The starting design is a 79-residue minibinder that lays the face of a beta sheet against a DUF3168 domain-containing protein from Pseudomonadota. Every structure and binding outcome here comes from prediction, and nothing has been measured.

Target sequence: MSFEGDLRTLLAPLVAGRVYPDVSPDVPTYPLIIYQQVGGSAGWYVEKALPDQENSRVQVYVWDKTRGNAALIARQVEAAICASQFPAQPYGAFVALYEEDLKLYGTRQDFGIWHPR

Starting binder: SNNYFIKAKLSDEELEFFLRLAEKQVGQPITLKKVFQTKDGKYVLLVYVYFDEDSDSDVYGQMIFTLDGELLYKSESYR

Co-folded model of the target and the binder:
């Protein structure tokens, strides 16, 4: 079972399955979630002690047509990740975003997540 | 990959041991949110939160210990 697949499964109920890696689809329906792995490190000593584990830093975006619903879903994302089977930690609160060309409201929040390599 | 983190199966005494170690590391009382353990039982991961009056913010953190209490990893983040 892959970490990425588990993450998609965890978040899918929040957006009717519209969870995508890296970029939105060409003809998107909102709300949707974009996730992106942007790094991760636990330090040399921990990685030697726990070679079967990986700490990934994941950015999660929510995009929707209204600010209120984007924020609501963002809070649901944090709750779902933190309640999941993975040891996880939010890195701060979500950051509000606005895409002017498409008139979309978004959020971005980073998480550190331990998962099998 | 076989040695992943799962929900910990620690006695109350073991939980207290790790809680006291984590509180010593933080320097104040904390709330344990979740406790994980590797499948082989050799490593314990604590997920915790505390309120930091200096920053007026909740702090979320994680620590990984060996069973005998050696701290291997600590990461904290402010809201």
């Amino acid at each position: 079972m892959s970490f990425e697949g588990d993450l998609r499964t965890l978040l899918a109920p929040l957006v009717a399955g519209r969870v995508y890696p890296d970029v939105s689809p060409d003809v998107p329906t909102y709300p949707l979630i974009i996730y992106q792995q942007v790094g991760g490190s636990a330090g040399w000593y921990v990685e030697k002690a726990l070679p079967d584990q990986e700490n990934s830093r994941v950015q999660v975006y929510v995009w929707d047509k209204t600010r209120g619903n984007a924020a609501l879903i963002a809070r649901q994302v944090e709750a779902a990740i933190c309640a999941s089977q993975f040891p996880a930690q939010p890195y701060g609160a979500f950051v509000a975003l606005y895409e002017e060309d498409l008139k979309l409201y978004g959020t971005r929040q980073d998480f550190g997540i331990w998962h099998p390599r | 990959s076989n040695n992943y983190f799962i929900k910990a199966k620690l006695s109350d005494e073991e939980l207290e041991f790790f809680l006291r170690l984590a509180e010593k590391q933080v320097g104040q009382p904390i709330t344990l949110k979740k406790v994980f353990q590797t499948k082989d039982g050799k490593y314990v991961l604590l997920v915790y939160v505390y309120f930091d009056e200096d920053s007026d913010s909740d702090v979320y953190g994680q620590m990984i210990f060996t069973l005998d209490g050696e701290l291997l990893y600590k990461s904290e983040s402010y809201r």

The binder's Phe5, Phe36, Leu45, Ile64 and Tyr73 cover a largely nonpolar patch that includes the target's Val46, Leu50, Phe86, Pro87 and Trp114. Alongside them, the binder's fourth and fifth strands meet the target stretch from Ala88 to Gly92. Each design is built on, and compared with, the best so far, called the reference.

Taken on its own, the binder replacement Gln62Met appears to favor binding in the prediction. On the fourth strand, glutamine hydrogen-bonds to the target's Trp114 and Ala88 backbone and rests against Gln89. Methionine gives up those bonds but packs against all three residues plus Pro87, suggesting that a flexible, nonpolar chain suits this spot. This design becomes the reference.

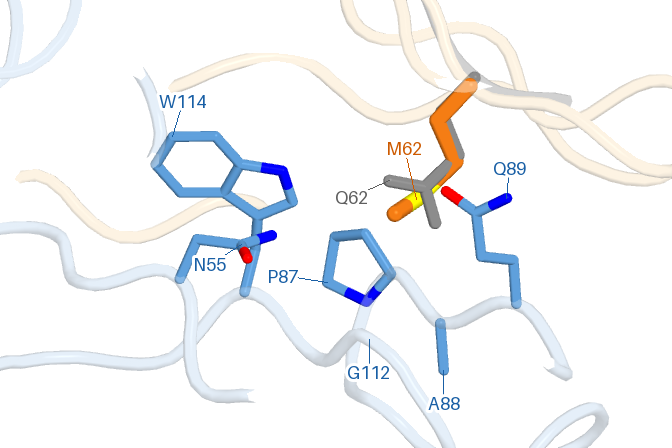
Gln62Met, with the old side chain in gray, the new in orange, and target residues including Pro87, Ala88, Gln89 and Trp114 in blue. In every panel, a dashed line is a polar contact in that particular model; the text goes by what most predictions agree on, which may be fewer bonds.

Next comes Met62Tyr, and the predicted call is sharply reduced binding. Tyrosine keeps the same four target neighbors and even adds a hydrogen bond to Asn55. The contacts alone do not explain the drop, though a rigid ring may fit poorly where methionine can bend. Met62 stays.

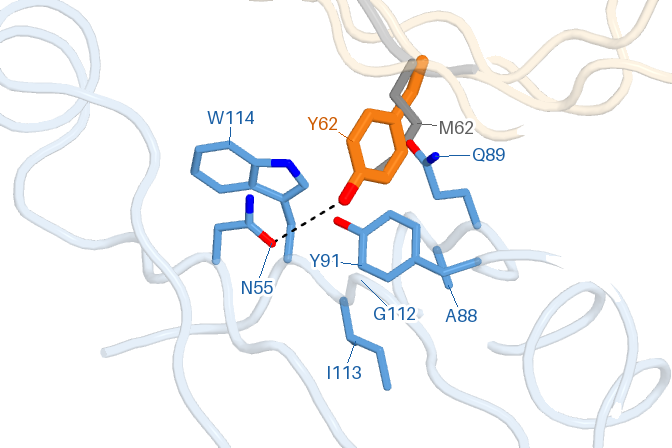
Met62Tyr among the target's Asn55, Ala88, Gln89 and Trp114.

Lys34Arg with Tyr73Trp improves predicted binding. On the second strand, lysine hydrogen-bonds to the target backbone at Ala83 and Ser84, whereas arginine's forked tip bonds to Cys82 and Ser84 backbone as the residue leans on Ala83. On the fifth strand, tryptophan keeps tyrosine's contact with target Trp114 and trades Ala42 and Val46 for Gly43 and Tyr45. Either the wider reach or the larger ring could be responsible, and both enter the reference.

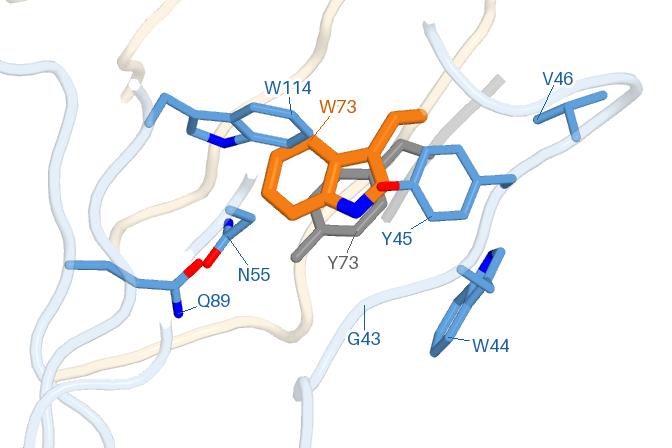
Tyr73Trp beside the target's Gly43, Tyr45, Val46 and Trp114.

Trp73Asp gives a binder expected to be looser than the reference. Aspartate touches only the target's Val46, leaving Gly43, Tyr45 and Trp114 behind. A short, charged group seems a poor substitute for a broad ring on this surface, and tryptophan is retained.

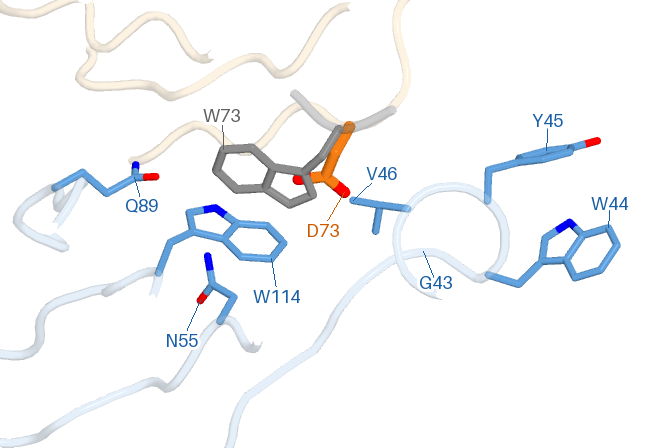
Trp73Asp with the target's Gly43, Tyr45, Val46 and Trp114.

Taken together, Leu45Ile, Lys74Arg and Tyr78Lys appear neutral for predicted binding. On the third strand, isoleucine meets the target's Pro87 and Trp114 just as leucine does. On the fifth, position 74 loses a backbone hydrogen bond to target Trp44, and position 78 exchanges packing against Gln89 and Pro90 for a glancing touch of Gly92. The binder's Ser75 and Ser77 pick up contacts that may compensate. None of the three replacements is kept.

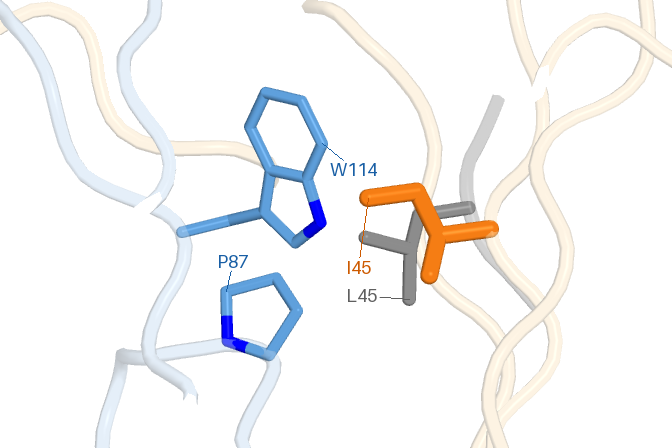
Leu45Ile next to the target's Pro87 and Trp114.

For Tyr60Thr, Ser75Lys and Ser77Ala, the predicted call is enhanced binding. In the current reference, none of these positions has a firm hold on the target. Now Thr60, on the fourth strand, sits against target Pro90 and hydrogen-bonds to its backbone. Lys75 and Ala77, on the fifth, both meet target Tyr91, and the backbones of Thr60 and Lys75 bond to Gln89. The two strands seem to settle more snugly along this stretch, though no single replacement can claim the gain. All three join the reference.

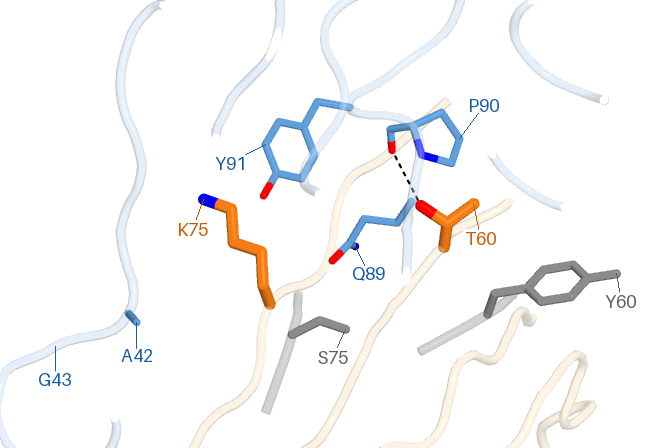
Ser75Lys and Tyr60Thr near the target's Gln89, Pro90 and Tyr91.

Tyr4Leu with Gly61His greatly weakens modelled binding. Locally little changes: loop position 4 still lies against target Pro116, and position 61 still only grazes Gln89. Elsewhere, the binder's Thr60 and Lys75 each lose a hydrogen bond, and Ala77 leaves target Tyr91. Adding a side chain at the fourth-strand glycine may disturb its neighbors, but the lost tyrosine could matter too. Both replacements are dropped.

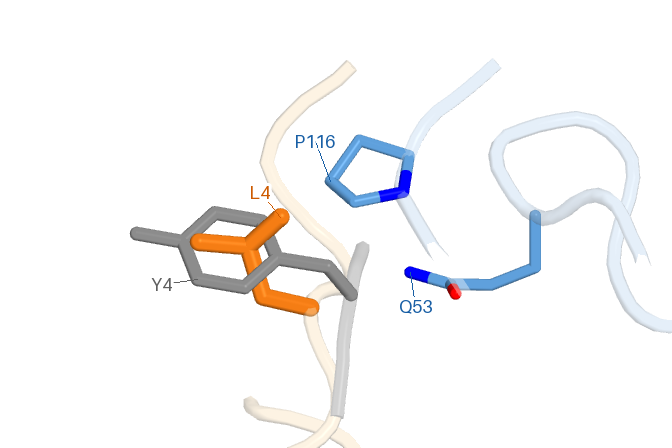
Tyr4Leu with the target's Gln53 and Pro116.

With Asn3Tyr and Ile64Leu, the binder is predicted to be looser than the reference. Loop position 3 keeps its backbone hydrogen bond to target Gln53 but loses the one to Asp52. On the fourth strand, leucine retains target Leu50 but touches Trp44 instead of Trp114, so branching may matter even between side chains of equal size. The two effects cannot be separated, and the reference stands.

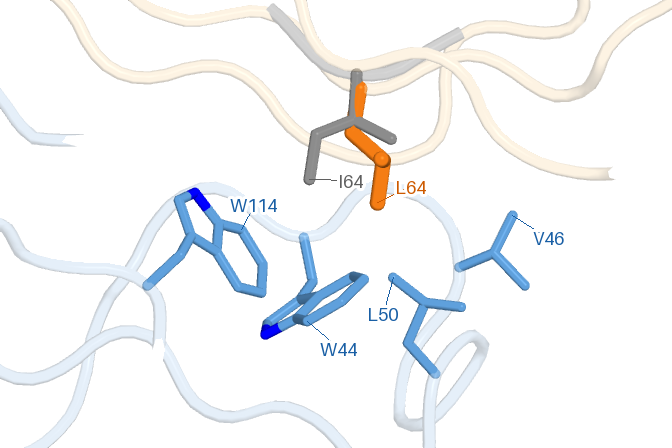
Ile64Leu among the target's Trp44, Val46, Leu50 and Trp114.

As a pair, Phe36Glu and Met62Tyr appear to strongly disfavor binding in the prediction. This design cannot be placed reliably on the target, so its contacts are unknown. It repeats a tyrosine that is already costly alone and puts a charge where Phe36, on the second strand, covers the target's Phe86 and Pro87. Neither replacement carries forward.

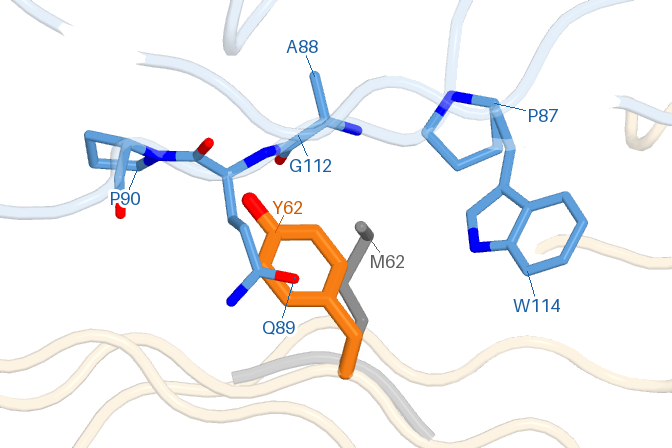
Met62Tyr, with the variant laid onto the earlier design's pose, near the target's Pro87, Ala88, Gln89 and Trp114.

Turning to Trp73Lys, the prediction is much reduced binding. In the present reference, the tryptophan lies against the target's Ala42, Val46 and Trp114. Lysine keeps the latter two, touches Trp44 and hydrogen-bonds to its backbone. A slim, charged chain apparently cannot stand in for the ring even with that extra bond, so Trp73 remains.

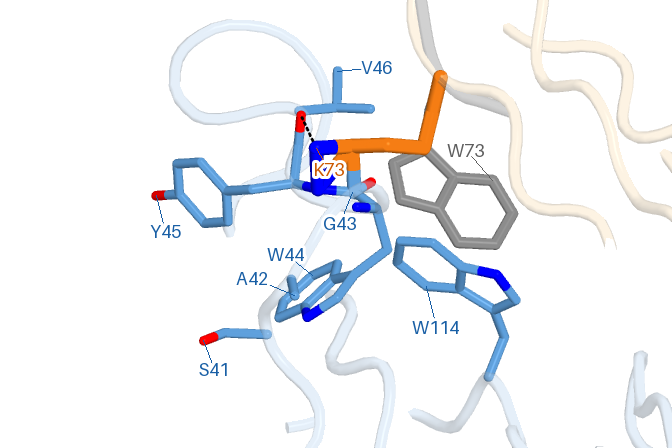
Trp73Lys beside the target's Ala42, Trp44, Val46 and Trp114.

Asn2Met with Arg79Pro weakens predicted binding. Position 2 only brushes target Asp52 in either form. At the binder's other end, Arg79 makes a salt bridge with target Glu78 and contacts Ala93, while proline merely skims Gly92. The lost charge pair is a plausible cause, although it is not tested alone. The reference is unchanged.

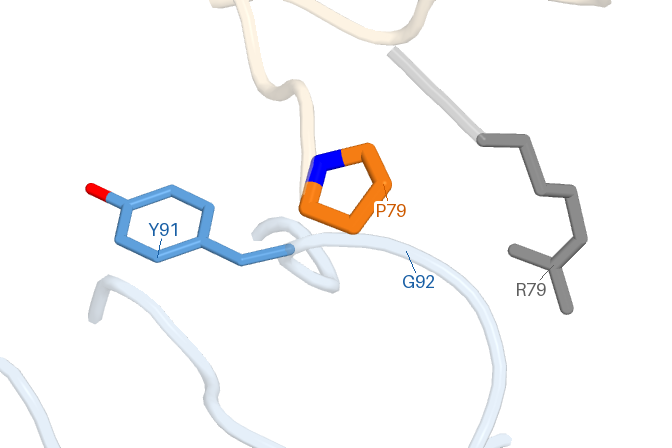
Arg79Pro, with the old binder laid onto the new pose, near the target's Tyr91 and Gly92.

Trp73Gln yields a binder expected to be far looser than the reference. Glutamine holds on to target Val46 but loses Ala42 and Trp114, and the binder's Lys75 slips off target Tyr91. Acidic, basic and neutral polar replacements have now all fallen short here, which points to the missing aromatic surface more than to any particular charge. Tryptophan keeps its place.

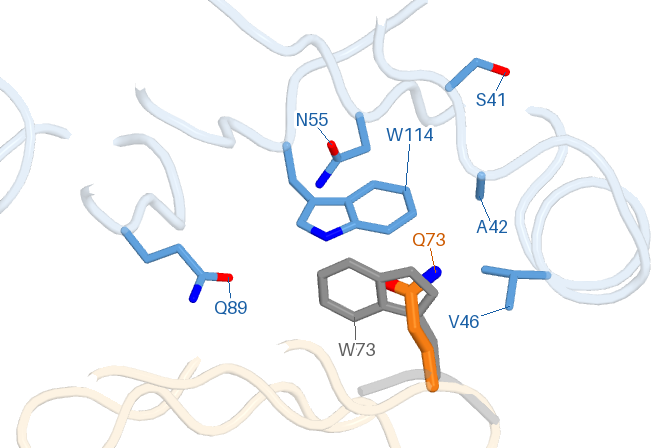
Trp73Gln with the target's Ala42, Val46 and Trp114.

In combination, Gly61His and Ile64Tyr appear to heavily disfavor modelled binding. His61 again hardly reaches target Gln89, while Tyr64 keeps Leu50 but loses Trp114. The whole binder shifts, shedding contacts with the target's Ala42 and Ala49 and a hydrogen bond to Pro90. Extra bulk on the fourth strand may keep the sheet from seating, with either replacement possibly to blame. Both are set aside.

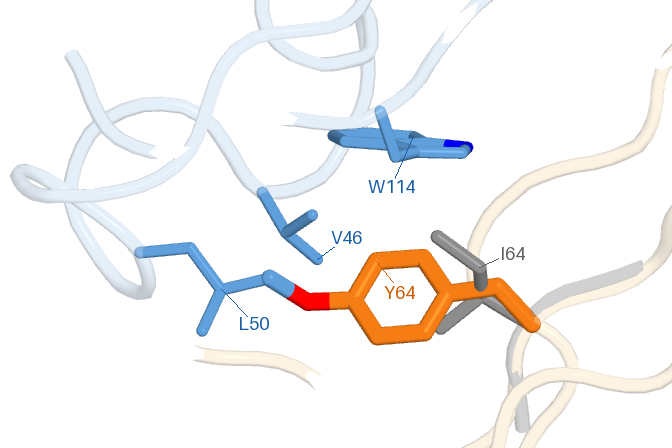
Ile64Tyr near the target's Val46, Leu50 and Trp114.

For Tyr43Phe, the predicted call is essentially no change in binding. Either ring on the third strand rests on the target's Ala49 and Leu50, so the hydroxyl seems dispensable. With no clear gain, the reference keeps tyrosine.

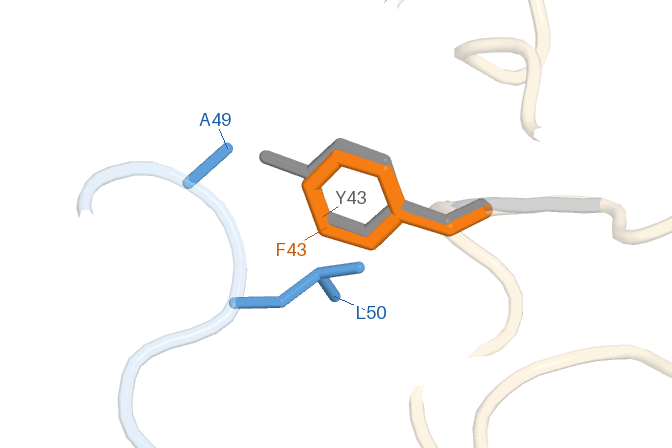
Tyr43Phe beside the target's Ala49 and Leu50.

Val47Arg with Met62Phe markedly weakens computed binding. Phenylalanine preserves methionine's four target contacts and adds a backbone hydrogen bond to Gln89, but the binder's Thr60 loses its bond to target Pro90. On the third strand, valine just grazes target Ala88, and arginine adds only faint touches of Cys82 and Gln89. The result echoes the earlier ring at 62, though a charge without a partner at 47 could also hurt. Neither is adopted.

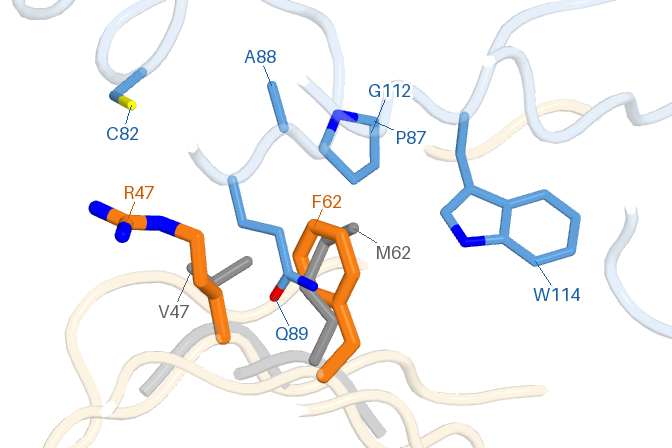
Met62Phe and Val47Arg among the target's Cys82, Pro87, Ala88, Gln89 and Trp114.

Ser1Asp and Phe36Arg leave the binder much looser than the reference, by prediction. The first residue scarcely meets target Asp52 before or after. Arginine at 36, however, replaces close packing against target Phe86 and Pro87 with marginal contacts at Ser84, Gln85 and Pro87. Losing that nonpolar cover is the likelier cause, and the reference holds.

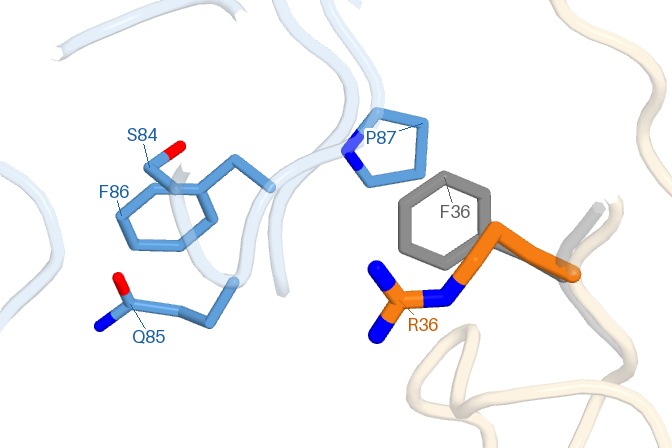
Phe36Arg with the target's Ser84, Gln85, Phe86 and Pro87.

Taken on its own, Met62Gln appears to disfavor predicted binding. The original glutamine regains its hydrogen bond to the target's Ala88 backbone and still touches Gln89, but gives up Pro87 and Trp114. Nonpolar packing again seems worth more here than a polar bond, so methionine stays.

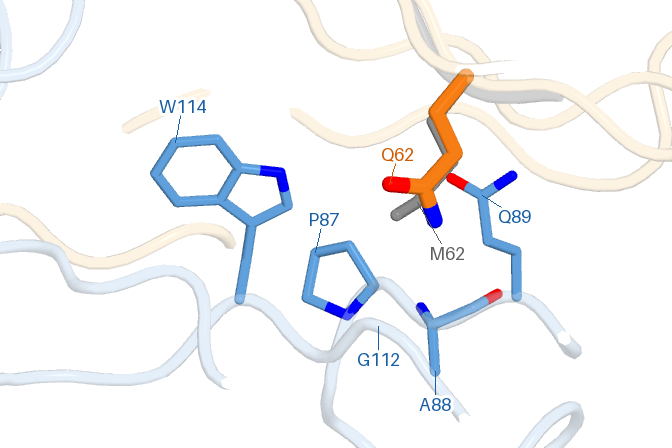
Met62Gln near the target's Pro87, Ala88, Gln89 and Trp114.

With Ser1Asn, the predicted call is about the same binding. Both side chains only brush target Asp52. The neighboring binder residue Asn2 gains contact with Asp52 and a hydrogen bond to target Gln53, to no evident benefit, and the replacement is not kept.

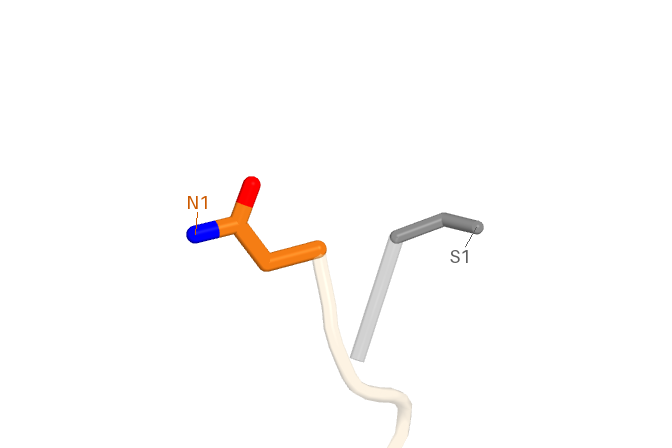
Ser1Asn, with no target residue close enough to be drawn.

The best design overall carries Lys34Arg, Tyr60Thr, Gln62Met, Tyr73Trp, Ser75Lys and Ser77Ala. It is predicted to bind far better than the start, with a confidently modelled interface.

Final binder: SNNYFIKAKLSDEELEFFLRLAEKQVGQPITLKRVFQTKDGKYVLLVYVYFDEDSDSDVTGMMIFTLDGELLWKKEAYR

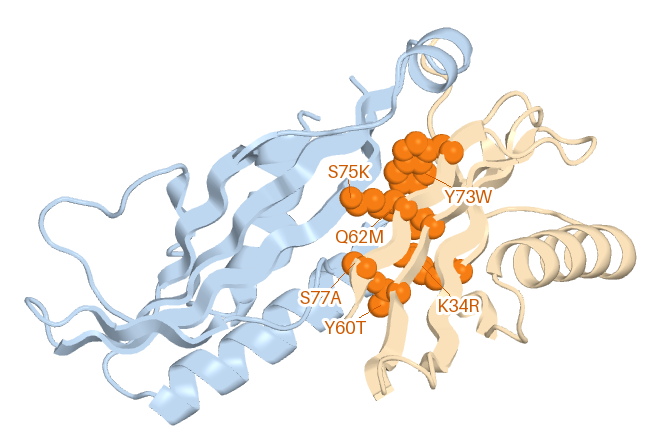
The final complex, with the target in pale blue, the binder in pale orange and side chains that differ from the start as orange spheres.

Against this target, the predictions favor a well-fitted nonpolar face over its Leu50, Pro87 and Trp114. The clearest preferences on the binder are flexible methionine at 62 and a large aromatic at 73. Designs with combined replacements also support phenylalanine at 36 and isoleucine at 64. Position 43 accepts tyrosine or phenylalanine, and 45 appears to take leucine or isoleucine.

Around that core, the favored binder has Arg34 reaching the target backbone, the trio of Thr60, Lys75 and Ala77 along the target's Gln89 to Tyr91, and Arg79 paired with target Glu78. The predictions argue against rings or glutamine at 62 and polar chains in place of the ring at 73, and, less directly, against charge at 36 or added bulk at 61 and 64. In the core, an extra hydrogen bond does not appear to make up for a side chain that fits less well.